Target, a thioredoxin-dependent peroxiredoxin from Alphaproteobacteria: MLFFYPTDDTETCTKEACAFSEAVPEFDTRGVKLFGLSKDDLTSHGKFIRKYGLKMPLLSDESTSVINAFGSWGEKSLYGRKYMGTDRSTFIIDPQGQVRAEWRKVRIKNHVTEVLTAVTAFQA

Starting minibinder: QRVRLRLAIEISPSEEGVGEGEVIEIDENGRRIRYVTVTQELPSRSRRDMARFVAEIMRRYSQ

Folding the sequences together gives this model.
Amino acid sequence: MLFFYPTDDTETCTKEACAFSEAVPEFDTRGVKLFGLSKDDLTSHGKFIRKYGLKMPLLSDESTSVINAFGSWGEKSLYGRKYMGTDRSTFIIDPQGQVRAEWRKVRIKNHVTEVLTAVTAFQA
Amino acid sequence: QRVRLRLAIEISPSEEGVGEGEVIEIDENGRRIRYVTVTQELPSRSRRDMARFVAEIMRRYSQ
């Protein structure tokens, strides 16, 4: 499983990352490995993991090549300013590299539970 | 203890179709405890090809 988030150590991204981190044992029981991905560099990821005790790896896509390929790079607005950024999204990828499920424009409320439910349904 | 992991994905500027990913696992003190490098074909930057490439990196790390 791969979840895309905009930026390390921001309020919403931290809530999402911590929620997934707490669920790692439940994903492990179902044979699913969790990976987070953002455009932040390796130093930022290391600080983020250490600060909140995150239990899953974080991937650094500084070039945004992976983010763009998954269609998760788009125009954002902050205080009336426009900029390009990562759309919060989540993908379940099988061992052959096929995307089996995806969530885009993710709102973090209940998102981890939704992903776990989908994973469980795939194994039924 | 807690596992920290970094990844850099680079594409060769001189030849398209080759991707390289690095995964660096560090402990809470910043000590490198695992380093995984994956180099393989990346024929295009389509979602299909990128998903296969990233899946291989994730598989290698999880072994």

All structures and outcomes here are computed rather than measured, with each effect judged by comparing predicted interfaces.

## Variant 1

Problem: Binder Ser14 sits in a loop and makes no steady contact with the target. What does S14E do to the starting design?

Solution: The substitution is predicted to be helpful, and this variant becomes the running best. Glu14 has no steady contact either, but the binder shifts. Its Leu5 gains packing against target Asp61 and Val66, its Arg6 forms a backbone hydrogen bond with target Ser60, and its Tyr61 loosens from target Phe35. The benefit is probably indirect, arising from the new pose.

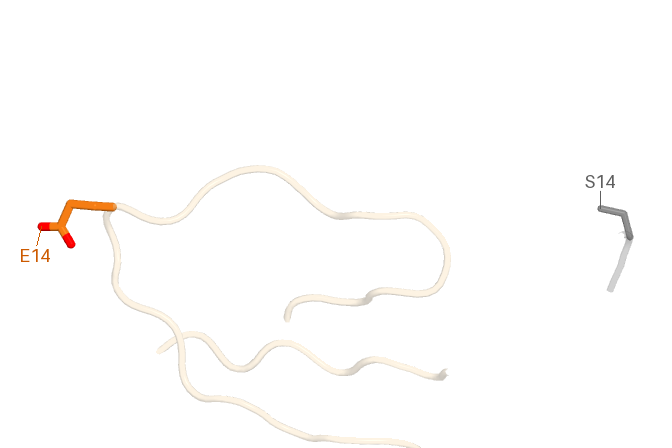
S14E, with the old binder laid onto the new pose and no target residue near enough to draw; close-ups show old side chains in gray, new ones in orange and target residues in blue. The close-ups each come from a single predicted structure, whose polar contacts are dashed; the discussion ignores those that don't recur across predictions.

## Variant 2

Problem: On the binder's first strand, Arg6 touches target Leu42, pairs with the Ser60 backbone and forms a salt bridge with Glu62. On the binder's helix, Arg52 grazes target Gln96 and Gly97. How does R6K+R52L fare?

Solution: The pair is predicted to be harmless, but brings no gain and is not kept. Binder Lys6 preserves arginine's charge and contacts, which may explain the tolerance. Binder Leu52 rests against target Gln96, and binder Ala51 against target Gly97.

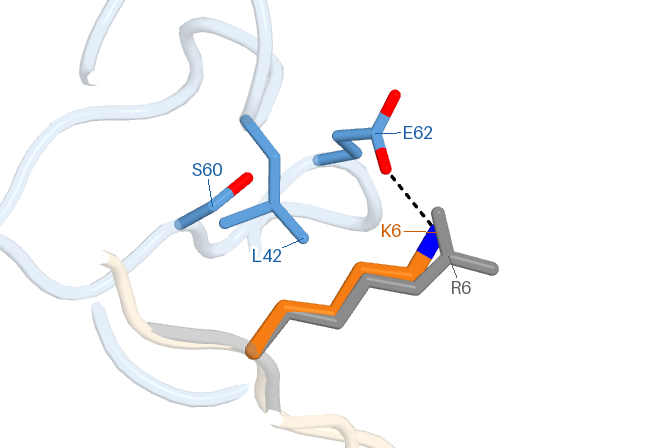
R6K beside target Leu42, Ser60 and Glu62.

## Variant 3

Problem: Arg45, in a binder loop, hydrogen-bonds to target Ser65. What follows from R45I?

Solution: The prediction is a harmless change, and the running best stands. Ile45 cannot make that side-chain bond and only brushes target Ala69, suggesting that the bond contributes little.

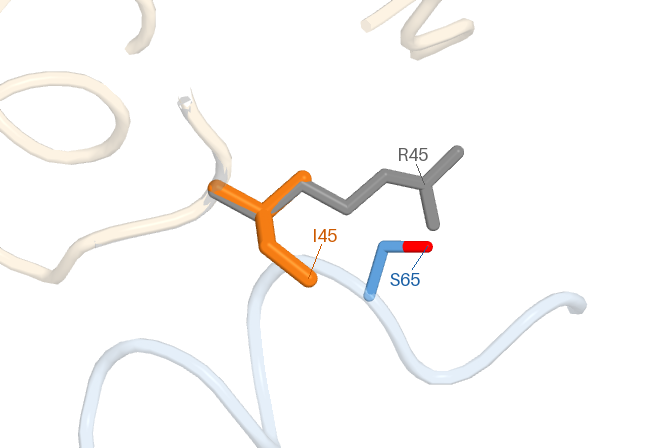
R45I beside target Ser65.

## Variant 4

Problem: Ile9, on the binder's first strand, lies against target Pro57. Does I9W make a difference?

Solution: It is predicted to be harmless and is not adopted. Trp9 still meets target Pro57, while binder Met58 loses touch with target Leu2. The larger ring apparently finds nothing more to grip.

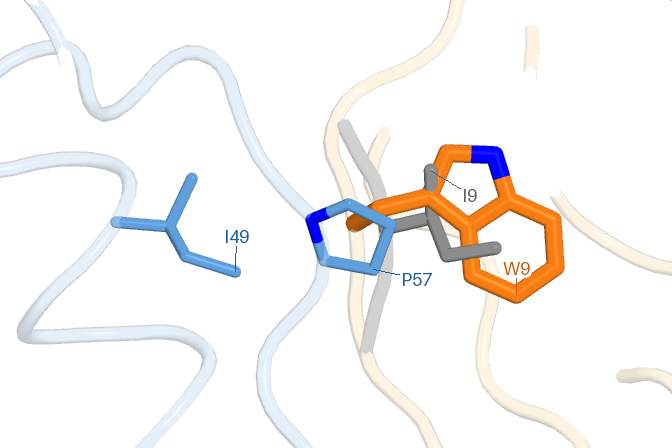
I9W with target Ile49 and Pro57.

## Variant 5

Problem: Near the end of the binder's helix, Tyr61 lightly touches target Phe35 and Pro57. What is the effect of Y61N?

Solution: This variant is predicted to be harmless, leaving the running best in place. Asn61 packs against target Phe35, while binder Ser62 loses that contact and binder Gln63 loses a backbone hydrogen bond to target Lys33. The loosely engaged tyrosine ring seems dispensable.

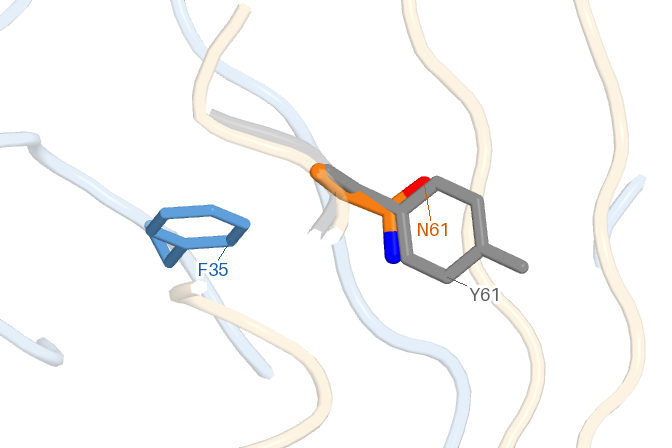
Y61N beside target Phe35.

## Variant 6

Problem: Binder Gln1 has no steady target contact. Arg47, on the binder's helix, touches target Val99 and forms a salt bridge with Glu102, but lies near the like charge of target Arg104. What does Q1H+R47M do?

Solution: Together they are predicted to be harmless, and neither is kept. Binder His1 remains unengaged, while Met47 settles against target Ala69, Phe70, Phe91 and Val99. Nonpolar packing and relief from repulsion may just offset the lost salt bridge.

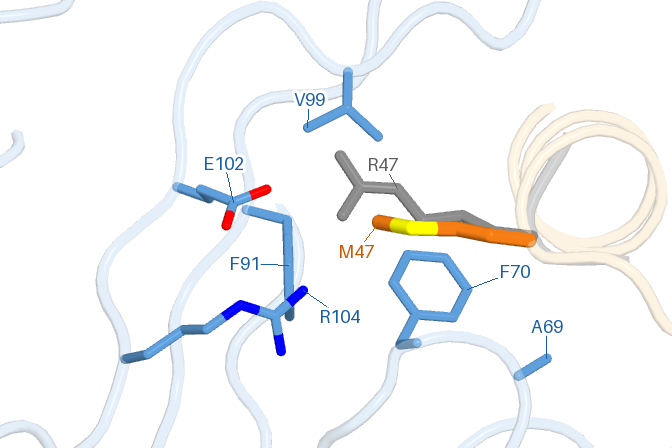
R47M among target Ala69, Phe70, Phe91, Val99, Glu102 and Arg104.

## Variant 7

Problem: Binder Arg47 still sits by target Val99, Glu102 and Arg104, and Ser62, in the binder's tail, touches target Lys33 and Phe35. How does R47M+S62G compare?

Solution: It too is predicted to be harmless and is set aside. Met47 finds the same nonpolar patch, Gly62 only skims serine's partners, and binder Val54 loses target Val66. These gains and losses may cancel, or each may be small.

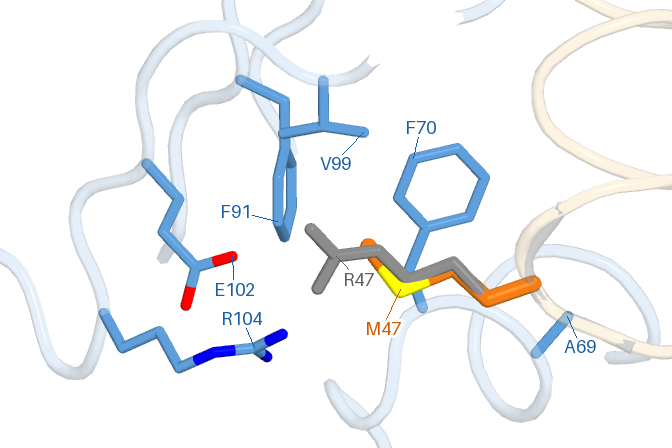
R47M facing target Ala69, Phe70, Phe91 and Val99.

## Variant 8

Problem: Ala51, on the binder's helix, contacts target Phe70. What comes of A51M?

Solution: The substitution is predicted to be harmless and is not carried forward. Met51 reaches target Val99 as well as Phe70, but binder Leu5, Arg47 and Met50 lose target Val66, Val99 and Phe70, respectively. The added bulk seems merely to redistribute packing.

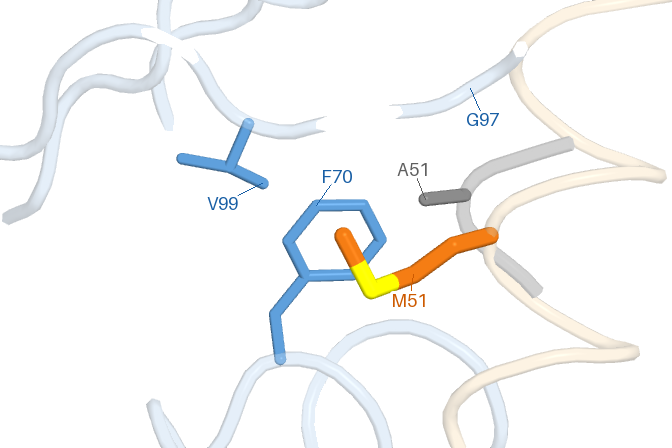
A51M with target Phe70, Gly97 and Val99.

## Variant 9

Problem: Leu7, on the binder's first strand, rests on target Leu59. Does L7V matter?

Solution: The shorter side chain is predicted to be harmless, and the running best keeps leucine. Val7 still contacts target Leu59, probably because valine is also nonpolar and suits a strand.

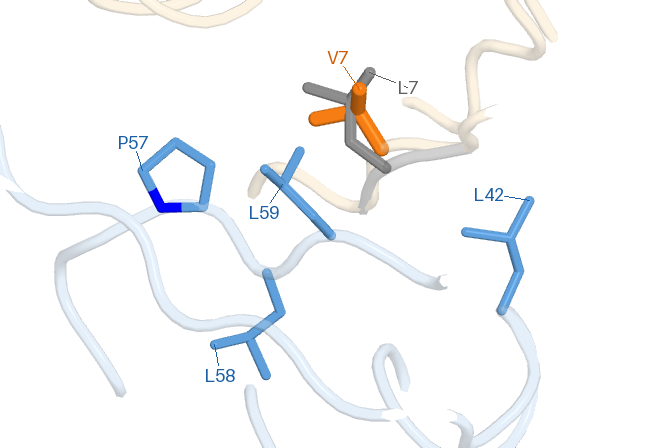
L7V with target Leu42, Pro57, Leu58 and Leu59.

## Variant 10

Problem: Binder Arg47 touches target Val99 and pairs with Glu102, close to the target's positive Arg104. What does R47L do?

Solution: It is predicted to be helpful and joins the running best. Leu47 packs against target Phe70, while binder Met50 and Ala51 give up their packing on that ring. Leucine may suit this nonpolar surface, but methionine also removes the charge and its variants show no gain, so the contacts do not fully explain the result.

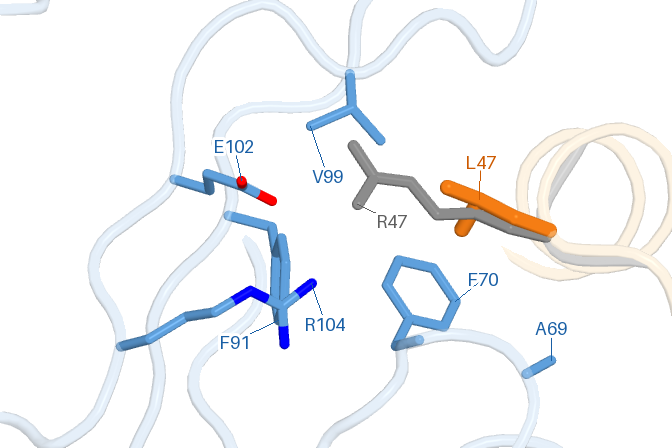
R47L near target Phe70, Val99, Glu102 and Arg104.

## Variant 11

Problem: Binder Ile9 touches target Pro57, and Ile33, on the binder's third strand, touches target Ile49 and Arg50. How does I9Q+I33L fare?

Solution: The pair is predicted to be helpful, and both enter the running best. Gln9 stays on target Pro57, while Leu33 meets target Gly46 and Arg50. Binder Leu7 now also reaches target Phe35 and Pro57, and binder Asp27 forms a salt bridge with target Arg50. A better fit of these neighbors may be the cause, though neither substitution can be credited alone.

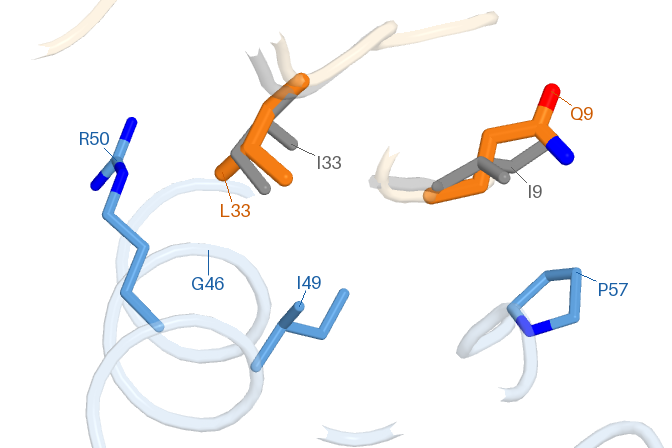
I9Q+I33L with target Gly46, Ile49, Arg50 and Pro57.

## Variant 12

Problem: Binder Leu47 lies against target Phe70. What is the effect of L47M?

Solution: Methionine is predicted to be harmless, and leucine stays. Met47 spreads over target Ala69, Phe70, Phe91 and Val99, and binder Met50 regains target Phe70. Broader contact here does not appear to strengthen predicted binding.

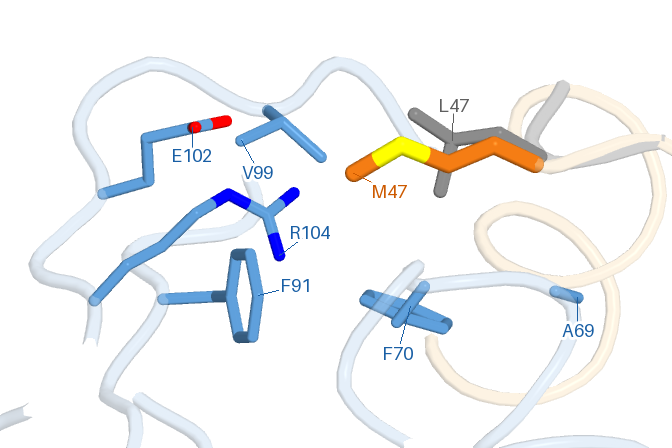
L47M among target Ala69, Phe70, Phe91 and Val99.

## Variant 13

Problem: Binder Leu7 nestles against target Phe35, Pro57 and Leu59, while binder Arg52 grazes target Gln96 and Gly97. What follows from L7P+R52Y?

Solution: This variant is predicted to be very harmful and is discarded. Pro7 has no steady target contact, Tyr52 rests on target Gly97, and binder Asp27 loses its packing against target Arg50. Proline is the likelier cause, since it lacks a backbone NH and tends to distort strands, but its effect is not isolated.

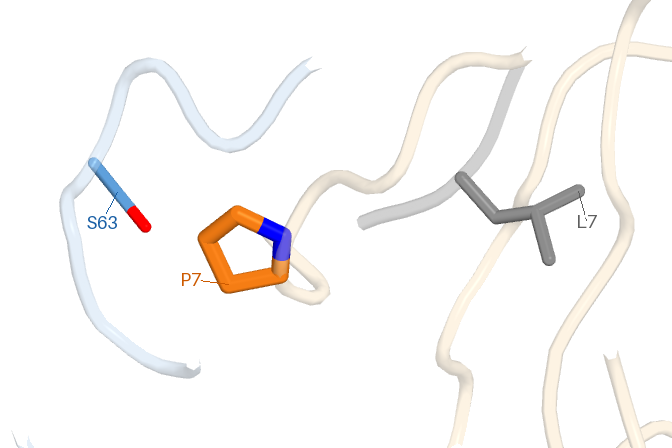
L7P with target Ser63, the old binder laid onto the new pose.

## Variant 14

Problem: On the first strand, binder Leu5 touches target Leu59, Asp61 and Val66, and binder Leu7 touches target Phe35, Pro57 and Leu59. What does L5I+L7R do?

Solution: The combination is predicted to be very harmful, so the running best stands. The binder cannot be placed reliably, leaving its new contacts unknown. Burying arginine's charge in a nonpolar patch is a plausible cause, though L5I may contribute.

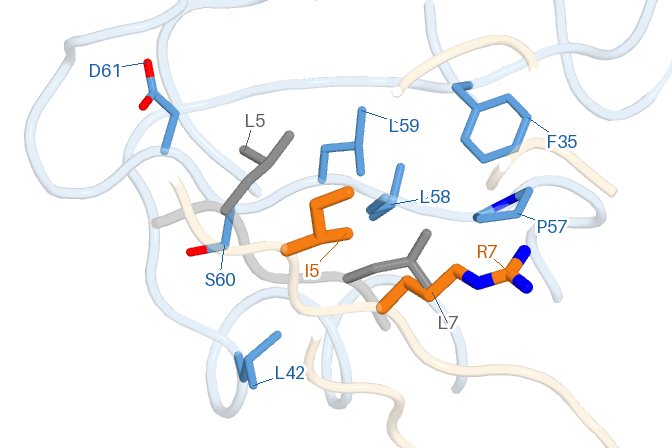
L5I+L7R laid onto the earlier design's pose, near target Phe35, Pro57, Leu59 and Asp61.

## Variant 15

Problem: Arg31, on the binder's third strand, lies against target Arg50 and hydrogen-bonds to its backbone. Binder Ala51 just brushes target Phe70, Ile93 and Gly97. How does R31E+A51V compare?

Solution: The pair is predicted to be harmless and is not retained. Glu31 has a backbone hydrogen bond with target Arg50 but loses the packing, while Val51 fits against target Phe70, Ile93, Gly97 and Val99. The effects may balance, or both positions may simply be tolerant.

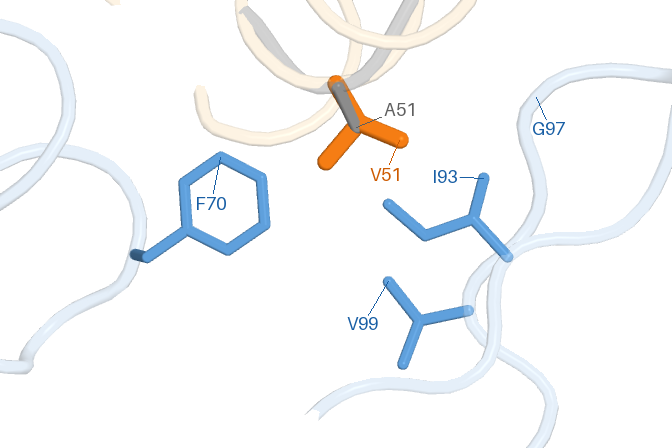
A51V with target Phe70, Ile93, Gly97 and Val99.

## Variant 16

Problem: Binder Leu47 contacts target Phe70. What happens when L47R restores the starting residue?

Solution: The reversal is predicted to be harmless, though the running best keeps leucine. Arg47 recovers target Val99 and the Glu102 salt bridge, again near Arg104, and binder Met50 and Ala51 pack against target Phe70 once more. Leucine's earlier advantage may therefore depend on the rest of the binder.

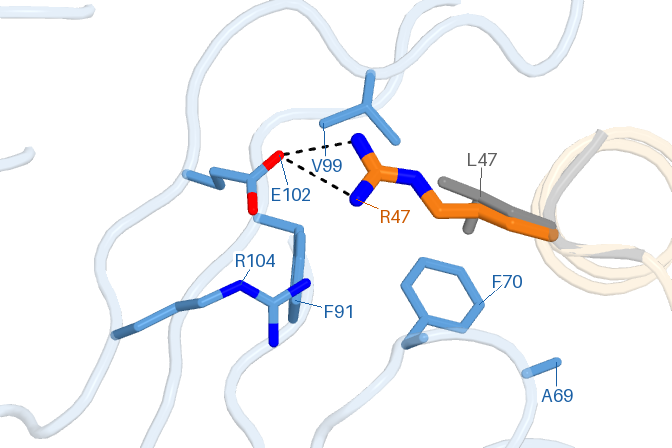
L47R near target Phe70, Val99, Glu102 and Arg104.

## Variant 17

Problem: Binder Arg31 both touches and hydrogen-bonds to target Arg50. Does R31I change the outcome?

Solution: It is predicted to be harmless and is not adopted. Ile31 has a backbone hydrogen bond with target Arg50, and binder Glu10 gains a salt bridge with target Lys55. Positive, negative and nonpolar residues all pass at binder position 31, suggesting that its side chain matters little.

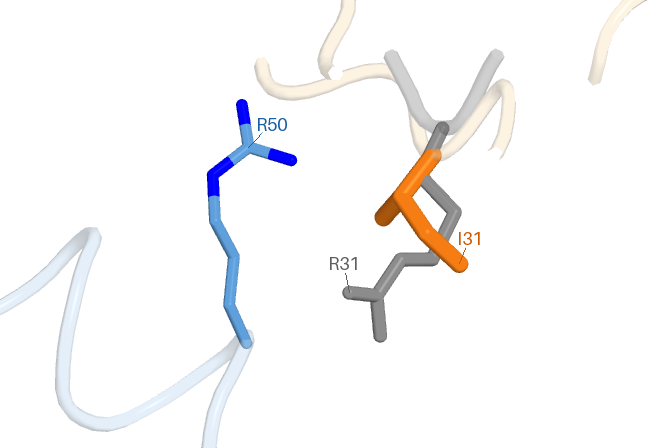
R31I beside target Arg50.

## Variant 18

Problem: Ala8, on the binder's first strand, shares a backbone-to-backbone hydrogen bond with target Leu58. What comes of A8L?

Solution: The substitution is predicted to be harmful and is dropped. Leu8 keeps the bond and adds packing against target His45 and Ile49. However, binder Glu25 and Asp27 lose their salt bridges with target Arg50, and binder Leu33 loses target Gly46. The extra bulk probably wedges the binder's sheet away from this target helix.

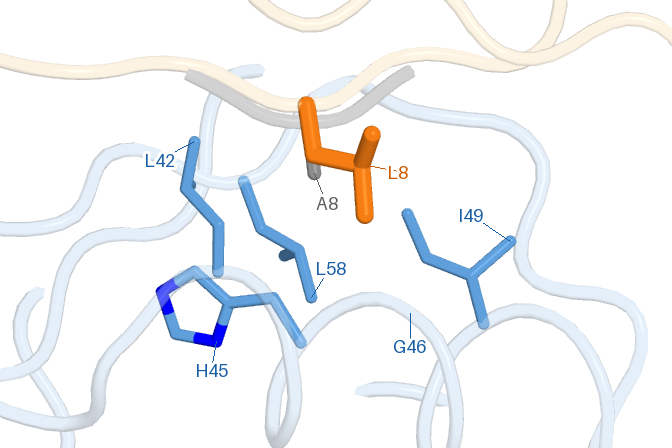
A8L with target Leu42, His45, Gly46, Ile49 and Leu58.

## The final design

The overall best carries I9Q+S14E+I33L+R47L. Its interface is modelled with confidence and is predicted to be far better than that of the starting design.

Final sequence: QRVRLRLAQEISPEEEGVGEGEVIEIDENGRRLRYVTVTQELPSRSLRDMARFVAEIMRRYSQ

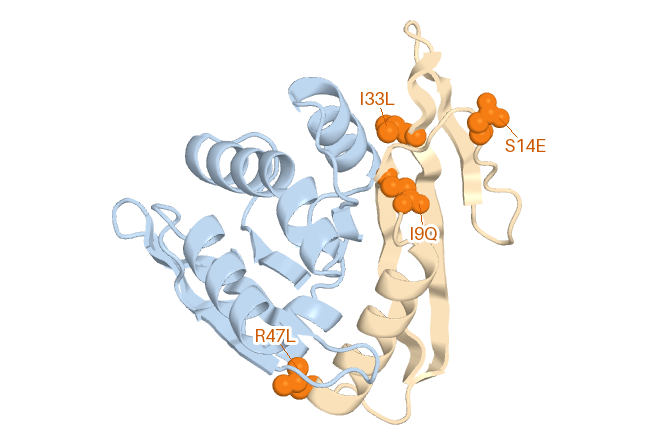
The final complex, with the target in pale blue, the binder in pale orange and side chains that differ from the start as orange spheres.

## What this target wants

The predictions favor a binder strand that pairs with the target's backbone, binder positions 6 and 8 bonding to target Ser60 and Leu58. Nonpolar side chains at binder positions 5 and 7 cover target Phe35, Pro57, Leu59 and Val66. Leucine serves at both, and valine is tolerated at 7. Position 8 does better with small alanine than with leucine, apparently letting binder Glu25 and Asp27 reach target Arg50 while binder Leu33 and Tyr35 lie along the same target helix.

On the binder's helix, the favored design presents nonpolar Leu47, Met50, Val54 and Met58 to a surface that includes target Phe70, Ala69, Val66 and Phe35. Binder position 47 also accepts methionine or arginine, and positions 31, 45, 51 and 61 tolerate change. Glutamate is favored over serine at binder position 14 despite making no steady contact, and binder Gln9 and Leu33 are favored as a pair.

The predictions argue against bulk at binder position 8 and, on the evidence of paired substitutions, against proline or arginine at 7. Added contact at one position is a poor guide unless the rest of the interface stays in place.